The target, a Secretin/TonB short N-terminal domain-containing protein from Caulobacterales: MLISGLAAVAVLAPQARAQSGAAYDYPVLPLSEALARFGKQSGFHLNYDEALAEGRAAGPVRARSPHEALSQLLAGTGLVARFTRRDAFTIVPRATEARPDMRLDDLVVTAPVIGEAKGVDYAWYGSLLLEECFRKLREQRALKGRRYELQLYVWLDRDGAVTRLETLGPLDQVETRLLVEESLAGLRVASLPPQAMPQPIRLRISAM

The starting design, an 80-residue minibinder: MEIEATEPQLGGNFIVVLLITERDEETGKLVYTVKIIIEDEDTGDVYYGPGPYVLKTYEEAKKIFDEIIEKLKKKLEEEQ

Backbone model:
Amino acid sequence: MLISGLAAVAVLAPQARAQSGAAYDYPVLPLSEALARFGKQSGFHLNYDEALAEGRAAGPVRARSPHEALSQLLAGTGLVARFTRRDAFTIVPRATEARPDMRLDDLVVTAPVIGEAKGVDYAWYGSLLLEECFRKLREQRALKGRRYELQLYVWLDRDGAVTRLETLGPLDQVETRLLVEESLAGLRVASLPPQAMPQPIRLRISAM
Amino acid sequence: MEIEATEPQLGGNFIVVLLITERDEETGKLVYTVKIIIEDEDTGDVYYGPGPYVLKTYEEAKKIFDEIIEKLKKKLEEEQ
Repeated sequence: MLISGLAAVAVLAPQARAQSGAAYDYPVLPLSEALARFGKQSGFHLNYDEALAEGRAAGPVRARSPHEALSQLLAGTGLVARFTRRDAFTIVPRATEARPDMRLDDLVVTAPVIGEAKGVDYAWYGSLLLEECFRKLREQRALKGRRYELQLYVWLDRDGAVTRLETLGPLDQVETRLLVEESLAGLRVASLPPQAMPQPIRLRISAM
Repeated sequence: MEIEATEPQLGGNFIVVLLITERDEETGKLVYTVKIIIEDEDTGDVYYGPGPYVLKTYEEAKKIFDEIIEKLKKKLEEEQ
């Protein structure tokens, strides 16, 4: 398992392990049972093809957030979670991730790629943050039709609320930068940031 | 963690293309992931597009990211 890497060589911050009680702590279970328990504990709505879970076991889970727990739960199963709303998700095979319609088939790119990155624990949260960012920016009519590229530095509290936002951009885009800051003021991600995730999260967003 | 993101709108969908750079805490090396997130404009349902593409160099990831963006730009021009 990945735990056998060089982590044991580095001196750990002892206080990071003071608590042994993760909010989500599951042994190896049949996948359907683990998903049902997760849905009940997290409050997320889950709807999926039960045949996908047949004959599969969920890995053990020790996590403090529901998204981290879900990632661990599905690790090694060949399945991925796809959120259909902030509080609802489904399960799909990684190799057959949904294609919304055939007009998007042209987006397929041939690459020497392994589908799942080992040891990458925070990309799911970054995706949720970006989804919320763009949702808020779409609501700002003053930004429609504007072309821009901005760097953002985002700090979140333990509840997923943005507590500090810094923007950088070209001087001739100051009005756009201020509109973006206004639109993202009070932004909140429904899922809790993983405790170990480095902050700030650095974003470079652009509009075509 | 660093994320490059672009959101074109195409055919009744909001499409977010992400290039995520993250350090693997176990190896200390950077890992680059390109994802396509698709949100149905009417229902708000979220789907994943092709991928994710996981790569070990920024150059490989950026090439894929840019290729997807070029395909989206071409489709946007066709809808004009």

The binder's first strand paired with the target strand running from Arg202 to Ser206, while its sheet covered a target helix bearing Ser127, Leu130 and Phe134. Other contacts reached the target's long, mostly looped stretch from Pro100 to Tyr122. All structures were computed, as was every verdict on whether a change strengthened, weakened or preserved binding; nothing was measured.

## Design 1

E2I, Y53F and L55Y ranked far below the starting design, which remained the parent. No reliable pose emerged. Binder Glu2 had formed a salt bridge with target Arg202, which isoleucine cannot do, and phenylalanine lacks the hydroxyl of binder Tyr53, a residue hydrogen-bonded to target Val109's backbone. Either loss could have mattered.

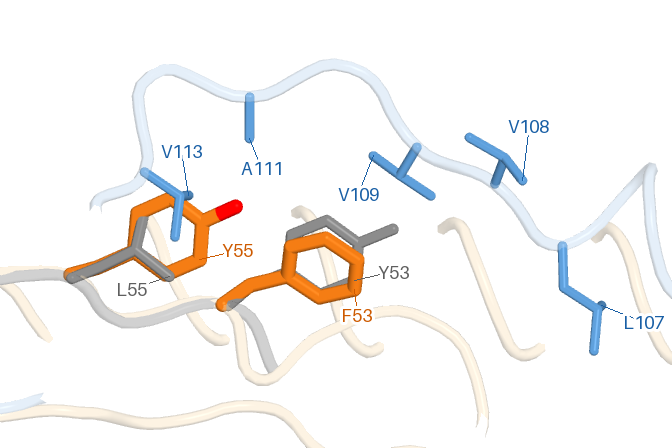
Y53F and L55Y laid onto the parent's pose near target Val109, Ala111 and Val113, with old side chains gray, new ones orange and target residues blue. Dashes in these pictures mark polar contacts in a single prediction; only those that persist from model to model count as bonds in the text.

## Design 2

With E7R and V54K, predicted binding was weaker, and the binder's placement was uncertain. Binder Glu7 had paired with target Arg138, so arginine probably replaced attraction with repulsion. V54K also added a charge where valine had touched target Ala117.

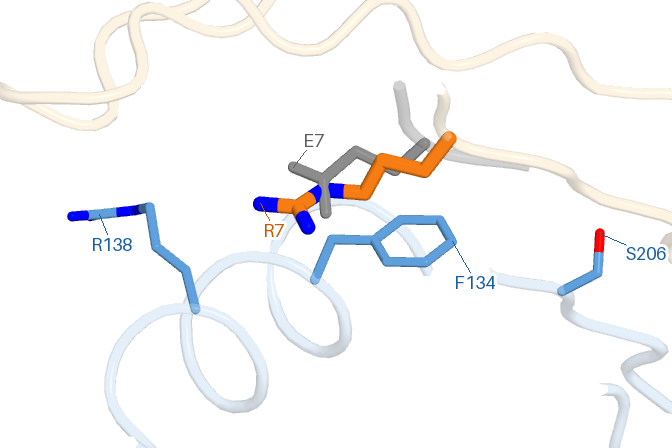
E7R beside target Phe134, Arg138 and Ser206.

## Design 3

E22L, P50M and I64Y gave a much poorer predicted binder, with no dependable pose. Binder Glu22 had hydrogen-bonded to the backbone of target Tyr122 and Ala123, which a leucine side chain cannot do. The other changes put larger residues where the binder had rested against target Leu107, Val108, Val109 and Ala111.

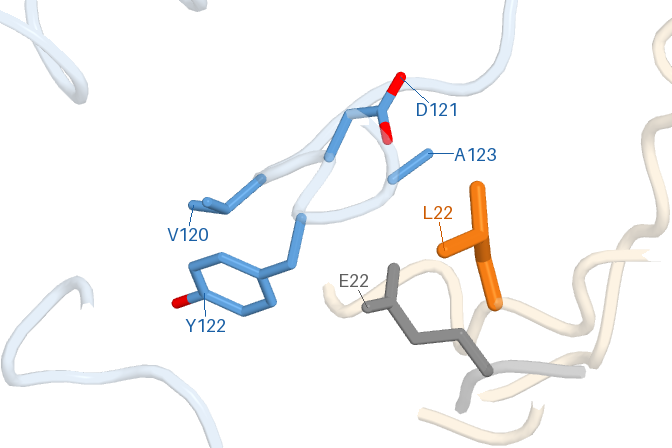
E22L beside target Val120 through Ala123.

## Design 4

L10F, E25K and L76M ranked higher, and this design became the parent. Binder Glu25 had contacted target Tyr122; Lys25 instead made a salt bridge with target Asp121 and a backbone hydrogen bond with target Gly119. Binder Asp24 also gained a bond to Gly119. Positions 10 and 76 made no lasting contact before or after, so the new charge pair is a plausible explanation, though it was not tested alone.

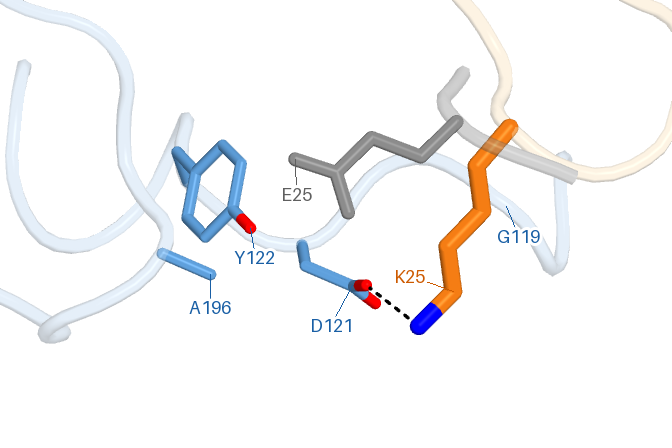
E25K with target Gly119, Asp121, Tyr122 and Ala196.

## Design 5

M1W, E4K and D24I scored far below the new parent and could not be placed reliably. Binder Met1 had nestled against target Tyr122, Gly126 and Ile201, where tryptophan may be too large. E4K reversed the charge facing target Arg204, and D24I removed a polar side chain bonded to target Gly119's backbone.

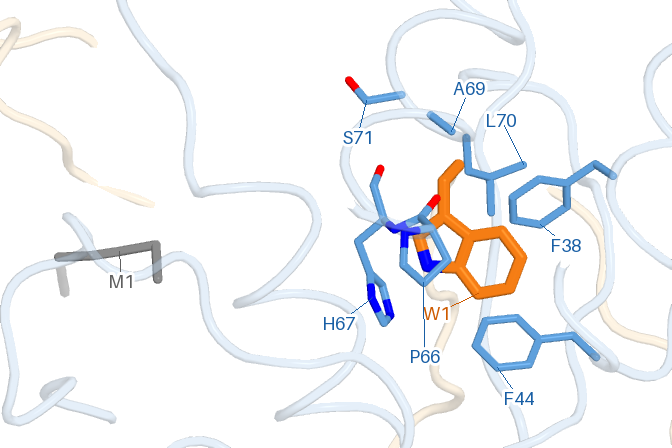
M1W laid onto the parent's pose, with target residues including Phe38, Phe44 and Leu70.

## Design 6

E22R and L72F were expected to hurt greatly. The pose was unresolved, but arginine is poorly suited to replacing binder Glu22, whose carboxylate can accept hydrogen bonds from backbone amides around target Asp121 and Tyr122. Phenylalanine may also have crowded binder Leu72's contact with target Leu107.

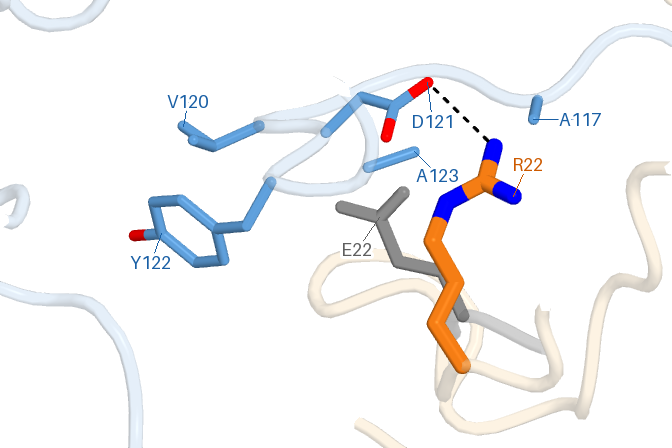
E22R near target Ala117 and Val120 through Ala123.

## Design 7

I3V and K35L ranked lower than the parent. Binder Val3 kept the strand pairing and the contacts with target Leu130 and Leu203, but no longer reached target Gly126. Binder Leu35 only grazed target Ser127, to which lysine had hydrogen-bonded. Both changes thus loosened contact with the same helix, which may explain the decline.

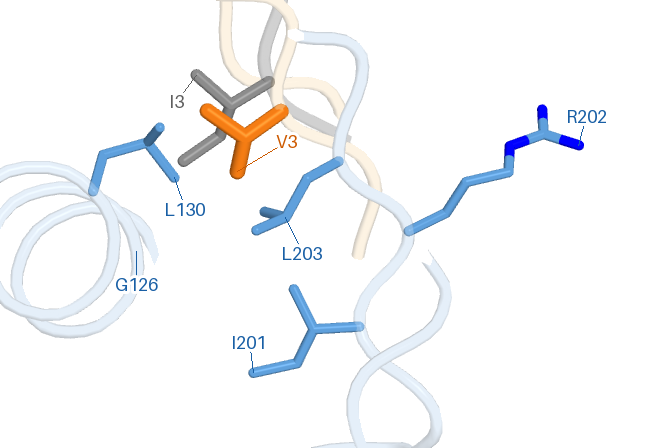
I3V among target Gly126, Leu130 and Leu203.

## Design 8

Predicted binding was far weaker with I3F, Y53I and V54K, and no convincing pose was found. A rigid ring may not fit the space binder Ile3 had filled between the target's helix and strand. The other changes replaced binder residues that had lain against target Val109 and Ile114.

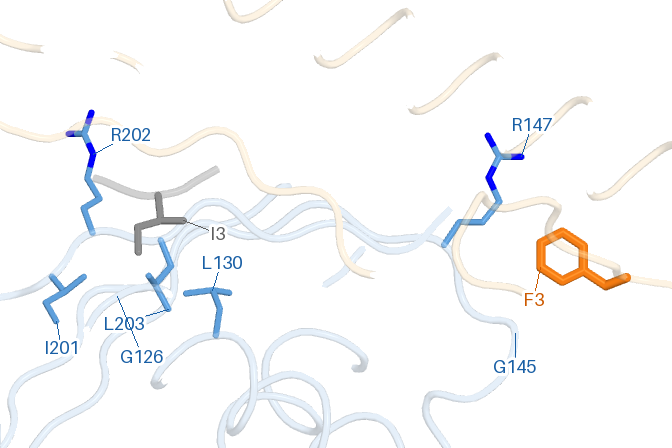
I3F laid onto the parent's pose near target Gly126, Leu130 and Leu203.

## Design 9

E4D, V46D and Y48M ranked much lower, leaving the pose in doubt. Aspartate has less reach than binder Glu4, which had paired with target Arg204. V46D put an acid near target Arg82 but also near target Glu131, and Y48M removed a ring that had touched target Val92 and Ala95. Their separate effects were unknown.

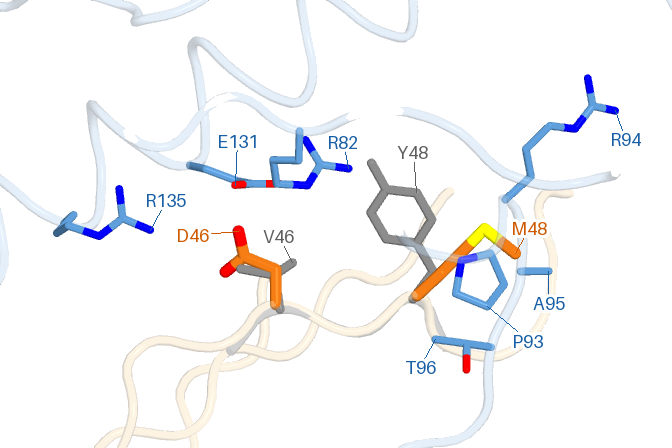
Y48M and V46D laid onto the parent's pose near target Arg82, Ala95 and Glu131.

## Design 10

F10L and D40P made a better predicted binder and were carried forward. The restored binder Leu10 touched target Met102, whereas phenylalanine had found no steady partner. Position 40 stayed out of contact, though proline may have stiffened the binder there. Leu10 had lacked this contact in the starting design, so leucine alone does not readily explain the gain.

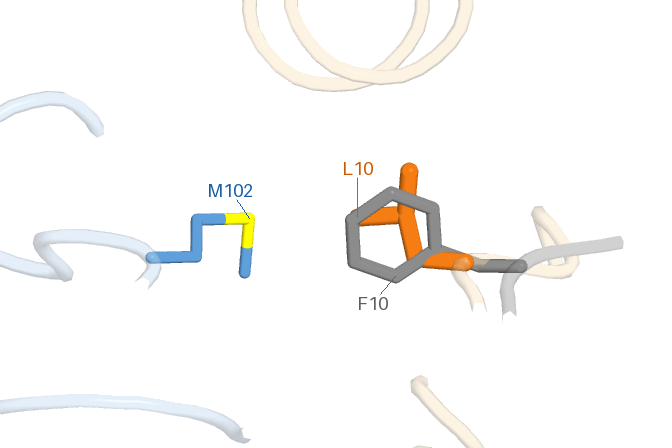
F10L beside target Met102.

## Design 11

D24Y, I37V and P50A scored well below this parent, by a large margin, and the pose shifted. Binder residue 24 moved from target Val120 to Val113, while Ala50 lost proline's contacts with target Leu107 and Val108. Binder Val37 still touched target Glu131. The salt bridge from binder Lys25 to target Asp121 disappeared, suggesting a disturbed hold on the loop.

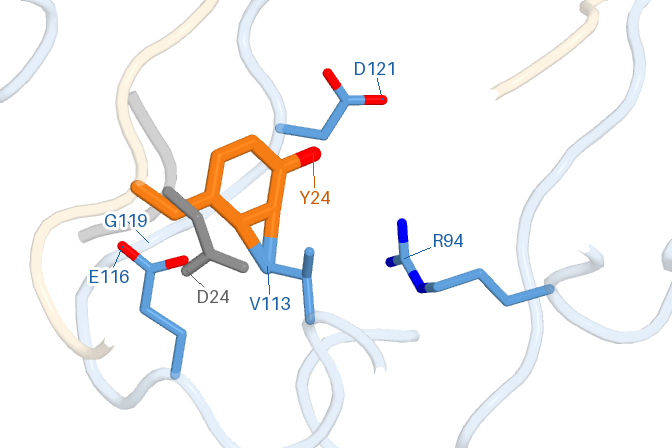
D24Y, with the old binder laid onto the new pose, near target Val113, Gly119 and Asp121.

## Design 12

E22D and G51A ranked far lower. Binder Asp22 kept its hydrogen bond to target Tyr122's backbone but lost glutamate's bond and packing with target Ala123, perhaps through shorter reach. Binder Gly51 had only brushed target Arg94, so any cost of alanine there may have involved the loop's shape.

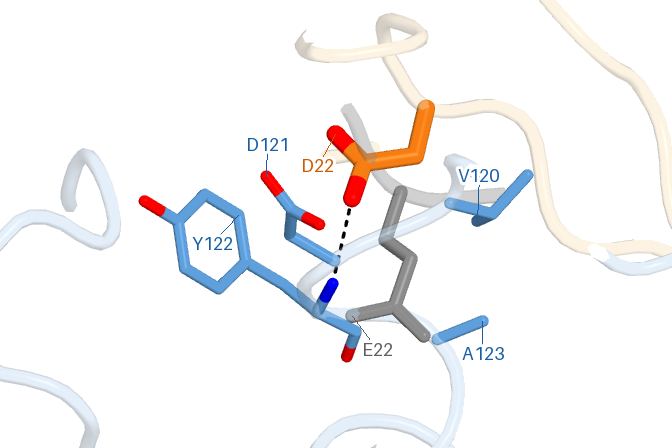
E22D beside target Val120 through Ala123.

## Design 13

The combination of E22L, I37F and K71R was expected to hurt severely. Binder Leu22 still touched target Val120 and Ala123 but made no hydrogen bonds, and the salt bridge to target Asp121 was lost. Binder Arg71 kept lysine's bonds to the target backbone but left Leu107. Binder Phe37 gained contact with target Ser127, evidently without offsetting the losses.

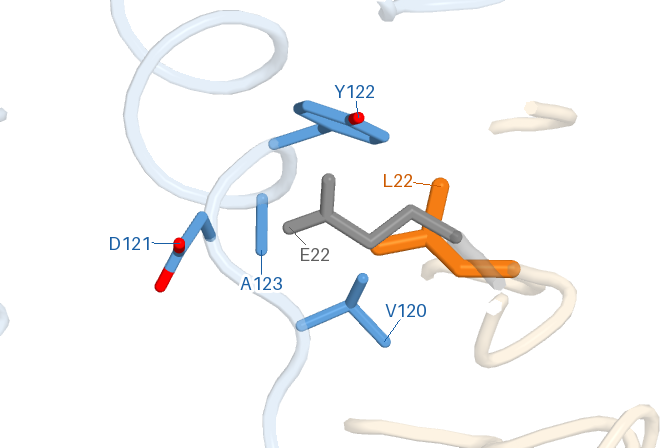
E22L next to target Val120, Asp121, Tyr122 and Ala123.

## Design 14

E7L, V16I and E22D produced much weaker predicted binding. Binder Leu7 and Ile16 both still touched target Phe134, but the salt bridge from position 7 to target Arg138 was gone, as was that from binder Lys25 to target Asp121. This time binder Asp22 bonded to the target backbone from Asp121 through Ala123, so short reach cannot be a general explanation for the aspartate designs.

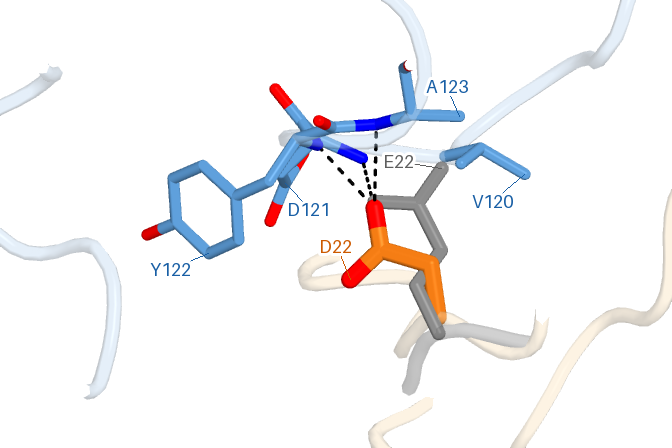
E22D with target Val120, Asp121, Tyr122 and Ala123.

## Design 15

A5K, E22M and P50A scored far below the parent, without a trustworthy pose. Binder Ala5 had sat against target Leu130 and Phe134 within the paired strand, an unpromising place for a long, charged side chain. Methionine could not reproduce binder Glu22's hydrogen bonding, and alanine offered less surface than Pro50.

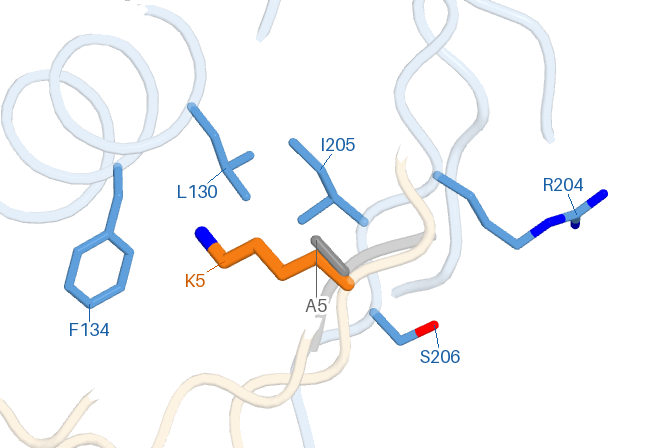
A5K near target Leu130, Phe134 and Arg204 through Ser206.

## Design 16

L18Y, G49E and Y58Q gave a far poorer predicted binder. Binder Tyr18 kept leucine's contacts with target Ser127 and Leu130, Glu49 gained a salt bridge with target Arg94, and position 58 lost only a glancing touch with target Arg204. These contacts do not explain the drop; crowding by tyrosine or loss of glycine's flexibility might.

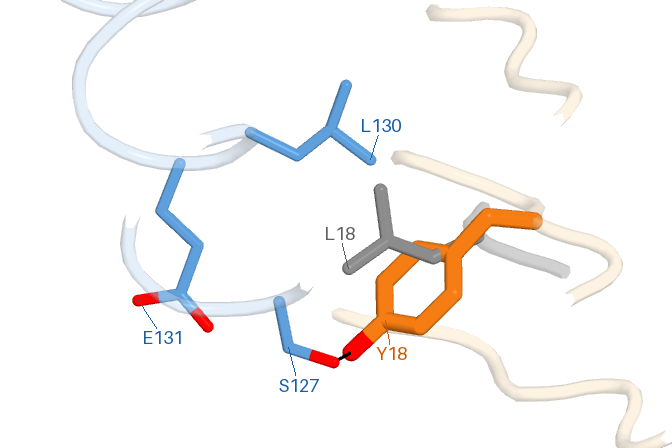
L18Y against target Ser127, Leu130 and Glu131.

## Design 17

G11A, V16L and I69L ranked above the parent and were kept. Binder Val16 had touched only target Phe134, whereas the longer leucine also reached Leu130 and Glu131. Binder Ala11 merely skimmed target Asp101 and Met102, and Leu69 made less contact with target Met208 than isoleucine had. Fuller packing on the helix is the likeliest reason, although V16L was not isolated.

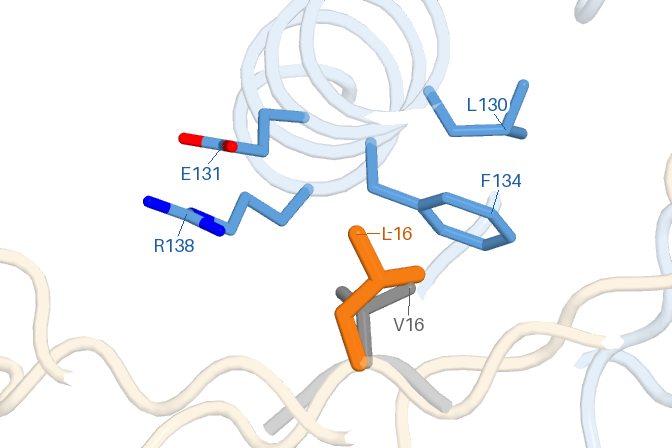
V16L against target Leu130, Glu131, Phe134 and Arg138.

## What the predictions favor

Design 17 was the best overall, ranking far above the start with a confidently modelled interface. It carried G11A, V16L, E25K, D40P, I69L and L76M.

The final sequence: MEIEATEPQLAGNFILVLLITERDKETGKLVYTVKIIIEPEDTGDVYYGPGPYVLKTYEEAKKIFDEILEKLKKKMEEEQ

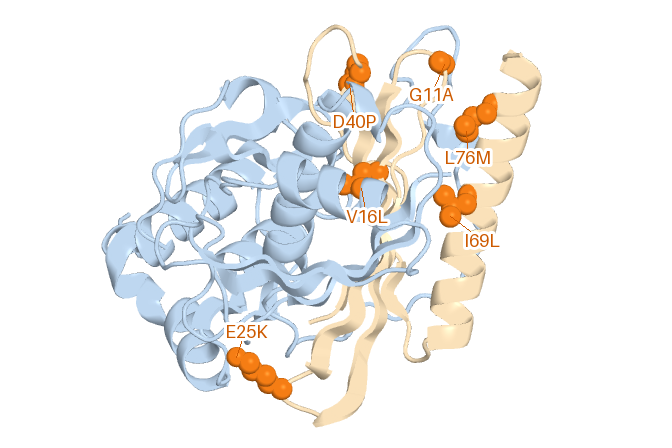
The final complex, with the target pale blue, the binder pale orange and side chains that differ from the start as orange spheres.

Because changes came in groups, preferences at single positions are inferences. The predictions favored a binder strand paired with target Arg202 to Ser206, with nonpolar side chains sized to the neighboring helix: Ile3, a small Ala5, and Leu16 and Leu18 over target Leu130 and Phe134. Binder Lys35 added a hydrogen bond to target Ser127. Along the edge, the favored designs kept binder Glu2, Glu4, Glu7 and Glu39 facing target Arg202, Arg204, Arg135 and Arg138.

At the target's loop, the predictions favored binder Glu22 and Asp24 for backbone hydrogen bonds and Lys25 opposite target Asp121. Binder Pro50, Tyr53, Ile64 and Leu72 covered the nonpolar stretch from target Leu107 to Ala111.

The predictions argued against replacing binder Glu22, since every design that did so ranked far lower. They also disfavored positive charges facing the target's arginines, aromatic rings at binder positions 1, 3 and 18, and trading hydrogen-bonding side chains for nonpolar ones.